# Reading the interface between a nanobody and ribosomal protein uS9

The target was bacterial uS9, a protein of the small ribosomal subunit. The structures were modeled, so every effect on binding should be read as a prediction rather than a measurement.

Target sequence: MYNEKEYFYGTGRRKSSVARVRVYKGTGKITINERDIDDYFGLGTLKFIVRQPLELLGLTEQFDIICRVNGGGVSGQAGAIRHGLSRALIQYDEKLRPELKKAGFLTRDPRMKERKKPGLKGARRAPQFSKR

Starting nanobody: EVQLVESGGGLVQAGGSLRLFCAASGFTSSIYQMAWLRQAPGKRREWVAMIFSSGTIIYADSVKDRFTISRDNAKNTVSLQMNSLKPEDTAIYFCAALVPVPGETFDFRRHWGQGTQVTVSS

Backbone model:
């Protein structure tokens, strides 16, 4: 089904986690590493984090999300998926950028996710400990 | 209680126009987003157009350049001008509002109207 459909793509990163996110027009199905989101994440807070960009935009039932995520723990993975999903949604419609940016979903280390330690992955200019 | 009431639906010939209206009442907090969605027979509800409190407007690809959403902030009403209608636009059109949940960042409650039928004949 999805192999022949147009999709919008985004990569996301959080700590040592990397997500590759595809956004298809669909009905709200979210698949992570070939597993349904409810199967992949046991914690409701992690599922909430992944769904936030769609909830913010009122688009929860309008897209199917297919993603691959590697590395890190489950918390970092949820953040990486959110970041990649947000970037994919901008590919779908650039006009979504202001709302996603205001929410902090376009940065790999958003403020609302209080730092326990700095661990910015993929950027060689991490905010405060690696840019010297 | 919060209410969204749609009006303006009806039967129209292909190539014609209709204007839908949605009146919002009973809301005690600001409305973050108002939107139109539609549901054709045998299909899932799909979004059509949305307007955010920031003024950002986006349209589904299928209606871009044919439909125009507008909002009257003073009356909490939103309208959808539908031009160049096609039989594929036949659906029940729903108005929806997203309202922030107090005290929760990026948590929203969605409210729905009852819908108004639009039928486009060829």

Numbering is sequential along each chain and follows no antibody scheme.

The target site was largely helical. It combined the leucines L56, L57, L59 and L96, accessible backbone at L57, G58 and Q62, and the charged residues K95, E99 and K102. The nanobody met it with its framework and all three binding loops, CDR1 to CDR3.

## 1. I58→V and V99→T

The first candidate paired I58→V in CDR2 with V99→T in CDR3, and predicted binding improved. Valine rested against target K95 and L96 as isoleucine had, while binder position 99 made no lasting contact in either form. Binder T56 traded packing against target K95 for a hydrogen bond to E99. That may have helped, though neither replacement could be credited alone. Both entered the working design.

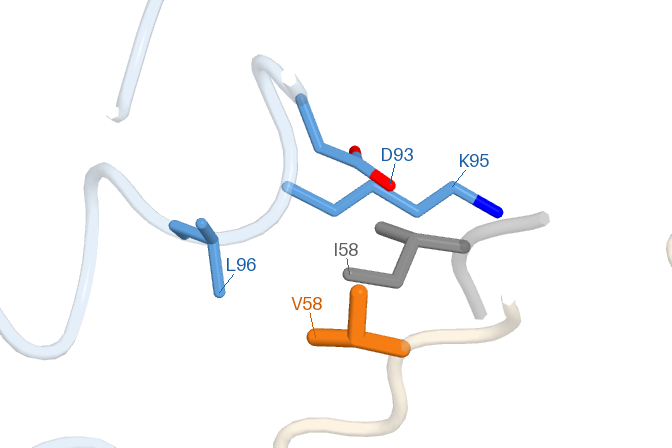
I58→V is shown beside target D93, K95 and L96, with the old side chain gray, the new one orange and the target's residues blue. These views use one predicted model apiece and draw its polar contacts as dashes; a bond that most other predictions lack is treated as absent in the text.

## 2. Y32→R and R110→I

With Y32→R in CDR1 and R110→I in CDR3, predicted affinity fell sharply. The tyrosine had lain against target L56 and hydrogen-bonded to E99, and the arginine had bonded to the backbone of target G58. This candidate could not be placed reliably, so its contacts were unknown, although an isoleucine side chain cannot form hydrogen bonds.

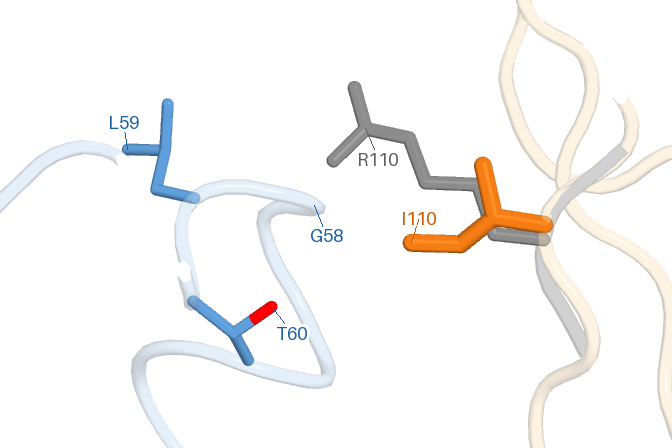
R110→I is overlaid on the earlier design's pose, near target G58, L59 and T60.

## 3. M50→V

M50→V in CDR2 was expected to give a much weaker binder. Methionine had nestled against target L59, and no dependable binding arrangement emerged with valine. Both are hydrophobic, so the short, branched valine probably lacked the necessary reach or flexibility.

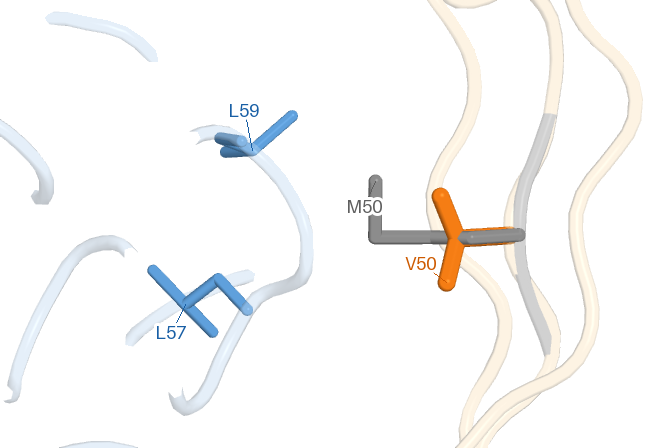
M50→V is superimposed on the earlier design's pose, with target L57 and L59.

## 4. D107→R

Predicted affinity rose with D107→R in CDR3, and the replacement joined the working design. Both side chains touched target F48, so the contacts alone did not explain the gain. Arginine's long chain and flat, positive tip may suit an aromatic ring better than a short, negative aspartate does.

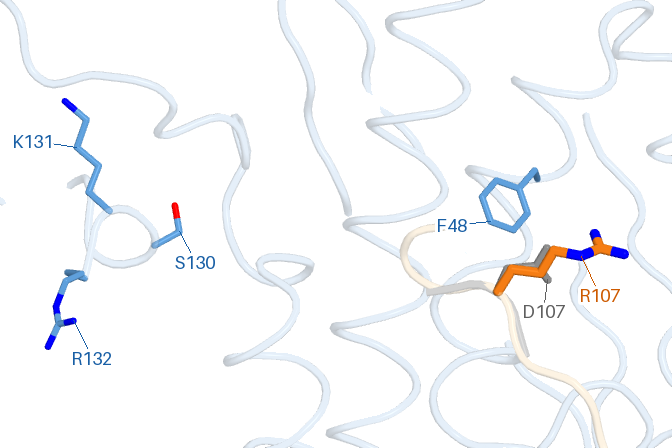
D107→R appears with target F48, S130, K131 and R132.

## 5. I57→V

I57→V in CDR2 left predicted binding essentially unchanged. Either residue only grazed target K95, so the missing methyl group probably mattered little. A close approach between two negative charges, binder D61 and target D93, disappeared without evident benefit. The working design kept isoleucine.

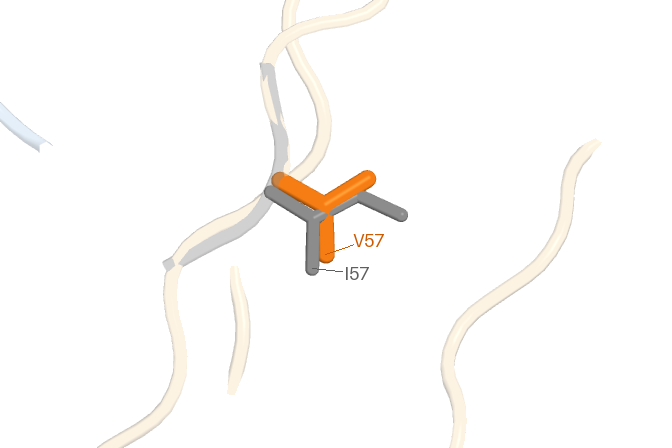
I57→V is shown with no target residue near enough to draw.

## 6. S54→M and V58→I

The candidate carrying S54→M and V58→I, both in CDR2, ranked far lower. Serine had hydrogen-bonded to target E99 and K102, whereas methionine merely leaned on E99. Isoleucine touched target L96 but not K95. Elsewhere, binder T56 lost its packing against target E99, and binder Y32 gained a bond to the target's L56 backbone. Losing serine's bonds was a plausible cost, but the two effects could not be separated.

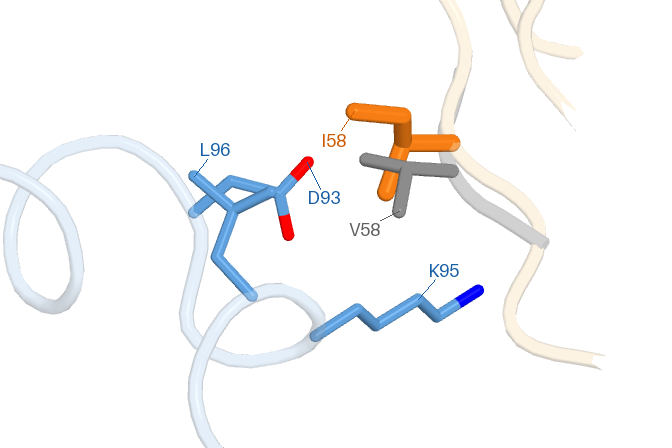
V58→I is drawn with target D93, K95 and L96.

## 7. S54→R and V58→I

Combining S54→R with V58→I greatly reduced predicted binding. In place of serine's bonds, arginine formed a salt bridge with target E99, bonded to the P98 backbone and lay against K102. Isoleucine retained valine's partners, but binder T56 again stopped packing against target E99. The new contacts looked attractive and did not readily explain the decline.

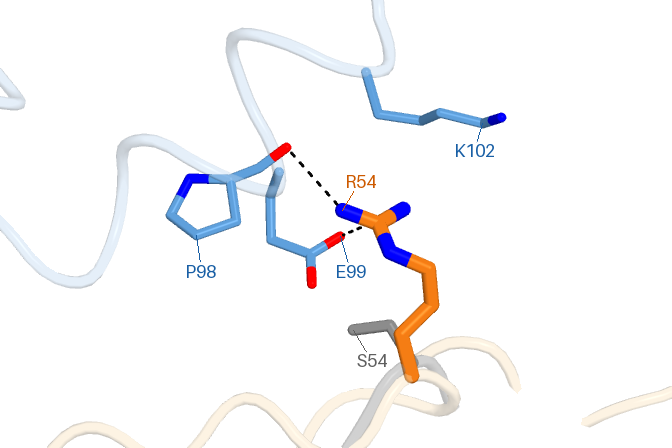
S54→R is shown among target P98, E99 and K102.

## 8. Y32→A and S54→R

Together, Y32→A and S54→R were expected to reduce affinity. Alanine lost tyrosine's contacts with target L56 and E99. Arginine gave up serine's hydrogen bonds and sat against target K102, bringing two positive charges together. Either change could have contributed.

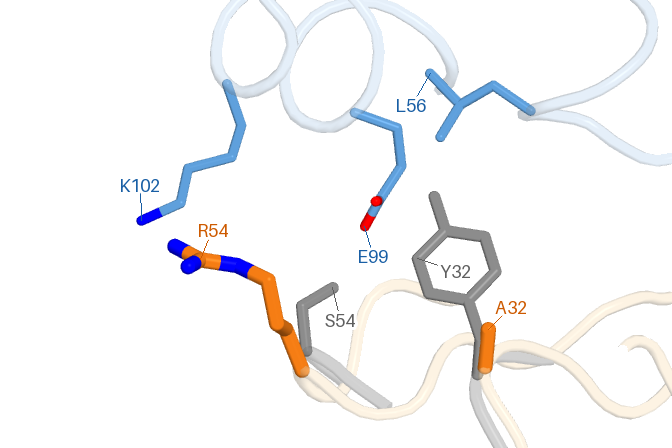
S54→R and Y32→A appear with target L56, E99 and K102.

## 9. M50→I and F52→R

Predicted affinity dropped steeply with M50→I and F52→R in CDR2. Methionine had contacted target L59, and phenylalanine had covered target L57 and E99. The candidate had no trustworthy placement, but putting a charge beside the leucines while reshaping a neighboring side chain may have spoiled the hydrophobic fit.

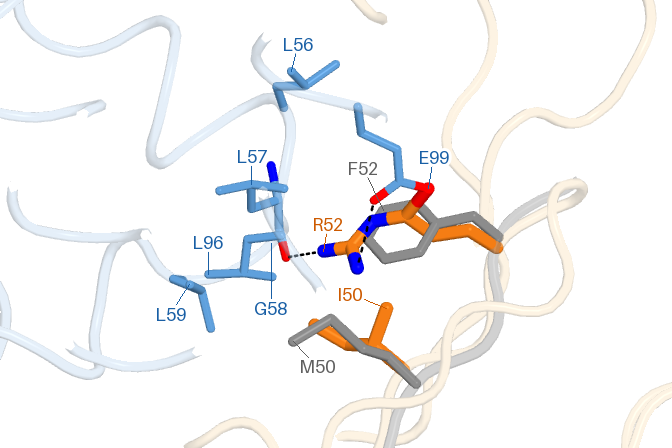
F52→R and M50→I are drawn with target L56, L57, G58, L59, L96 and E99.

## 10. V58→Q

On its own, V58→Q ranked far below the working design. Valine had fitted against target K95 and L96, whereas the glutamine candidate's position on the target was uncertain. A longer, polar side chain was probably a poor match for leucine and the hydrocarbon stem of lysine.

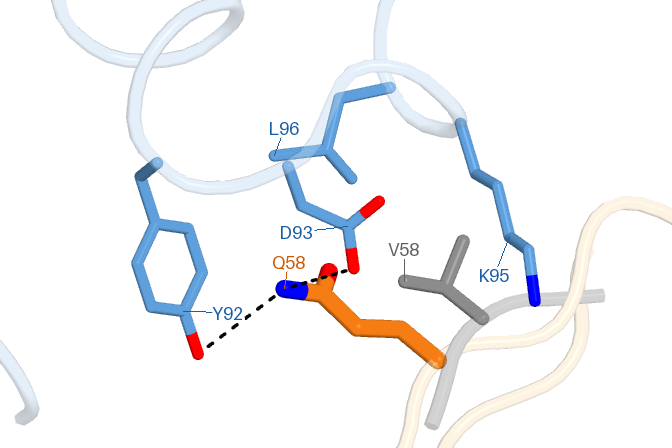
V58→Q is shown near target Y92, D93, K95 and L96.

## 11. S54→W

S54→W strongly reduced predicted binding. Tryptophan pressed against target E99 and still hydrogen-bonded to it, but the bond to K102 vanished. Binder Y32 switched its bond from target E99 to the L56 backbone, and binder F106 gained contact with that leucine. Like methionine and arginine, tryptophan failed to bond to both of serine's partners, suggesting that a small polar residue suited this position.

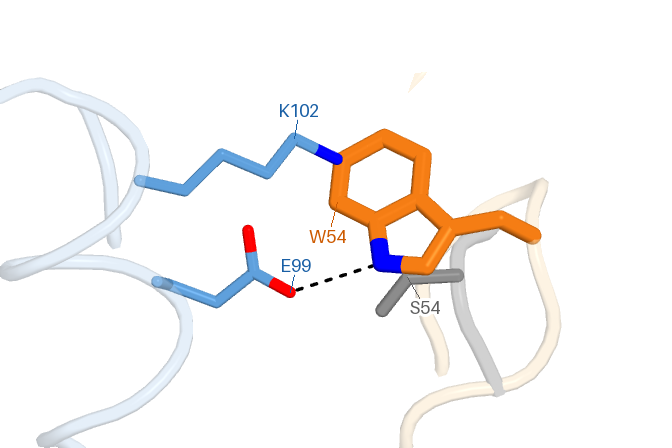
S54→W appears beside target E99 and K102.

## 12. R110→S

A much weaker binder was expected from R110→S. Arginine had rested on target G58 and bonded to its backbone, while serine made no persistent contact. Binder T56 also lost its packing against target E99. Serine can donate a hydrogen bond, but it was presumably too short here.

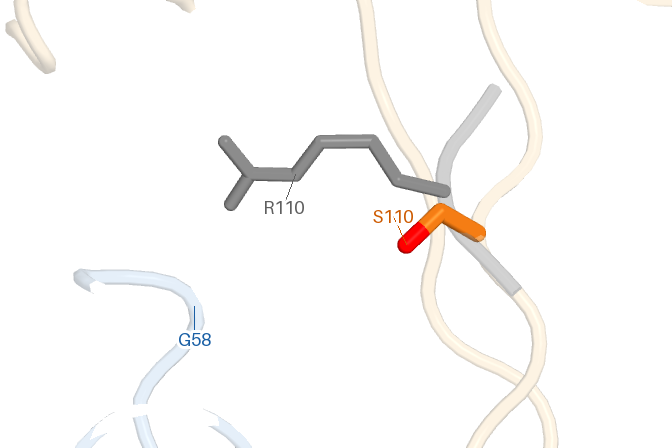
R110→S is drawn with target G58.

## 13. V58→I and R107→K

With V58→I and R107→K, predicted affinity fell. Isoleucine still touched target K95 and L96, and lysine still touched F48. However, binder W47 lost a hydrogen bond to target Y92, and binder T56 no longer packed against target E99. These conservative replacements may have shifted the wider fit, with neither identifiable as the cause.

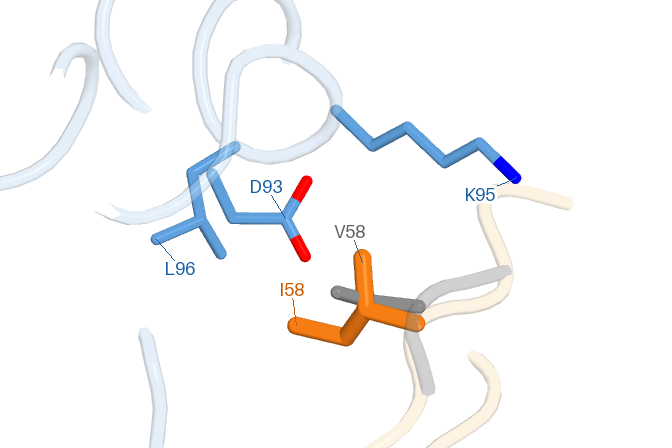
V58→I appears alongside target D93, K95 and L96.

## 14. Q33→S and R107→V

Pairing Q33→S in CDR1 with R107→V was expected to reduce affinity substantially. Glutamine had bonded to the backbone of target L57, whereas serine held no stable contact. Valine, like arginine, met target F48. The lost bond, the loss of arginine's length and charge, or both could have been responsible.

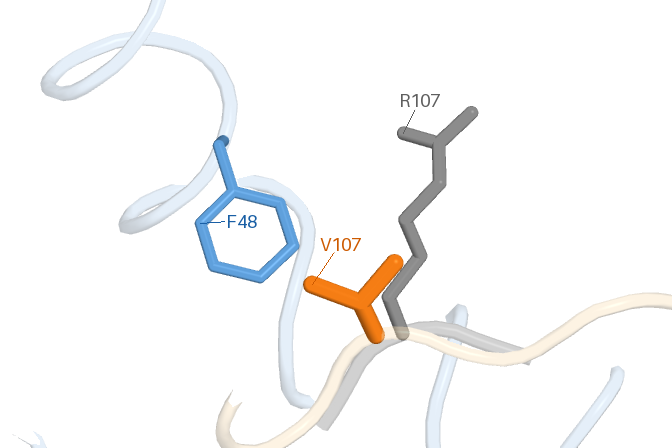
R107→V is shown with target F48.

## 15. R110→G

The R110→G candidate ranked far lower. Without a side chain, glycine lost both the packing and the backbone hydrogen bond at target G58. This echoed the serine result and supported the inference that reach mattered here.

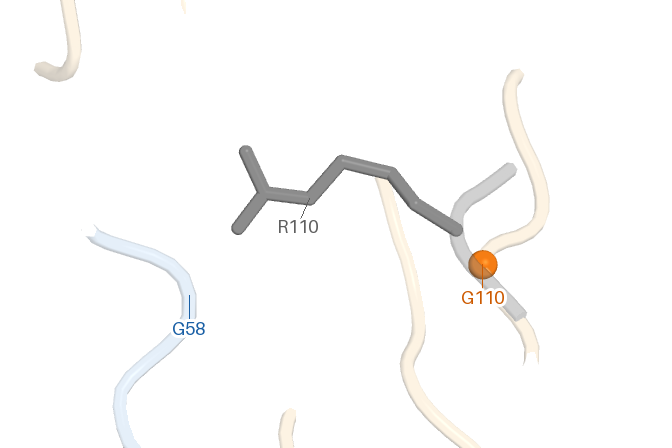
R110→G is shown near target G58.

## What this target wants from a binder

The best design was candidate 4, which carried I58→V, V99→T and D107→R. It ranked far above the start, and its interface was modeled with confidence.

Final sequence: EVQLVESGGGLVQAGGSLRLFCAASGFTSSIYQMAWLRQAPGKRREWVAMIFSSGTIVYADSVKDRFTISRDNAKNTVSLQMNSLKPEDTAIYFCAALTPVPGETFRFRRHWGQGTQVTVSS

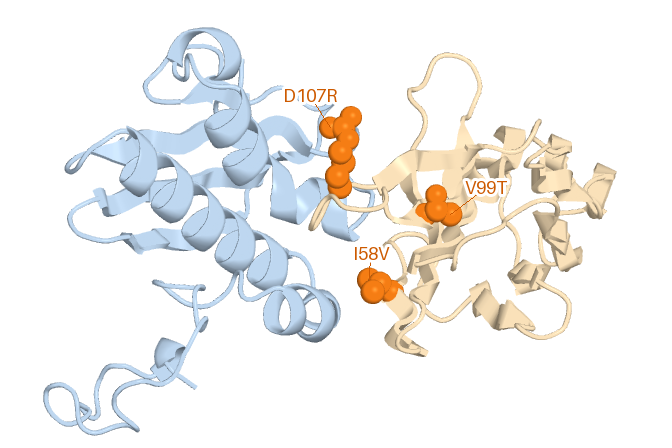
The final complex shows the target in pale blue, the binder in pale orange and the side chains differing from the start as orange spheres.

The predictions favored hydrophobic cover for the target's leucines, supplied by binder Y32, W47, M50, F52, V58 and F108, although only M50 and V58 were varied singly. They also favored long hydrogen-bonding side chains directed at the target's backbone, as with binder R110 and, less certainly, Q33. Binder S54 offered a small hydroxyl group to target E99 and K102, and arginine at binder position 107 was preferred to aspartate beside target F48.

On the binder, the predictions argued against shortening residues 50 or 110, adding bulk at 54, or placing a longer polar side chain at 58.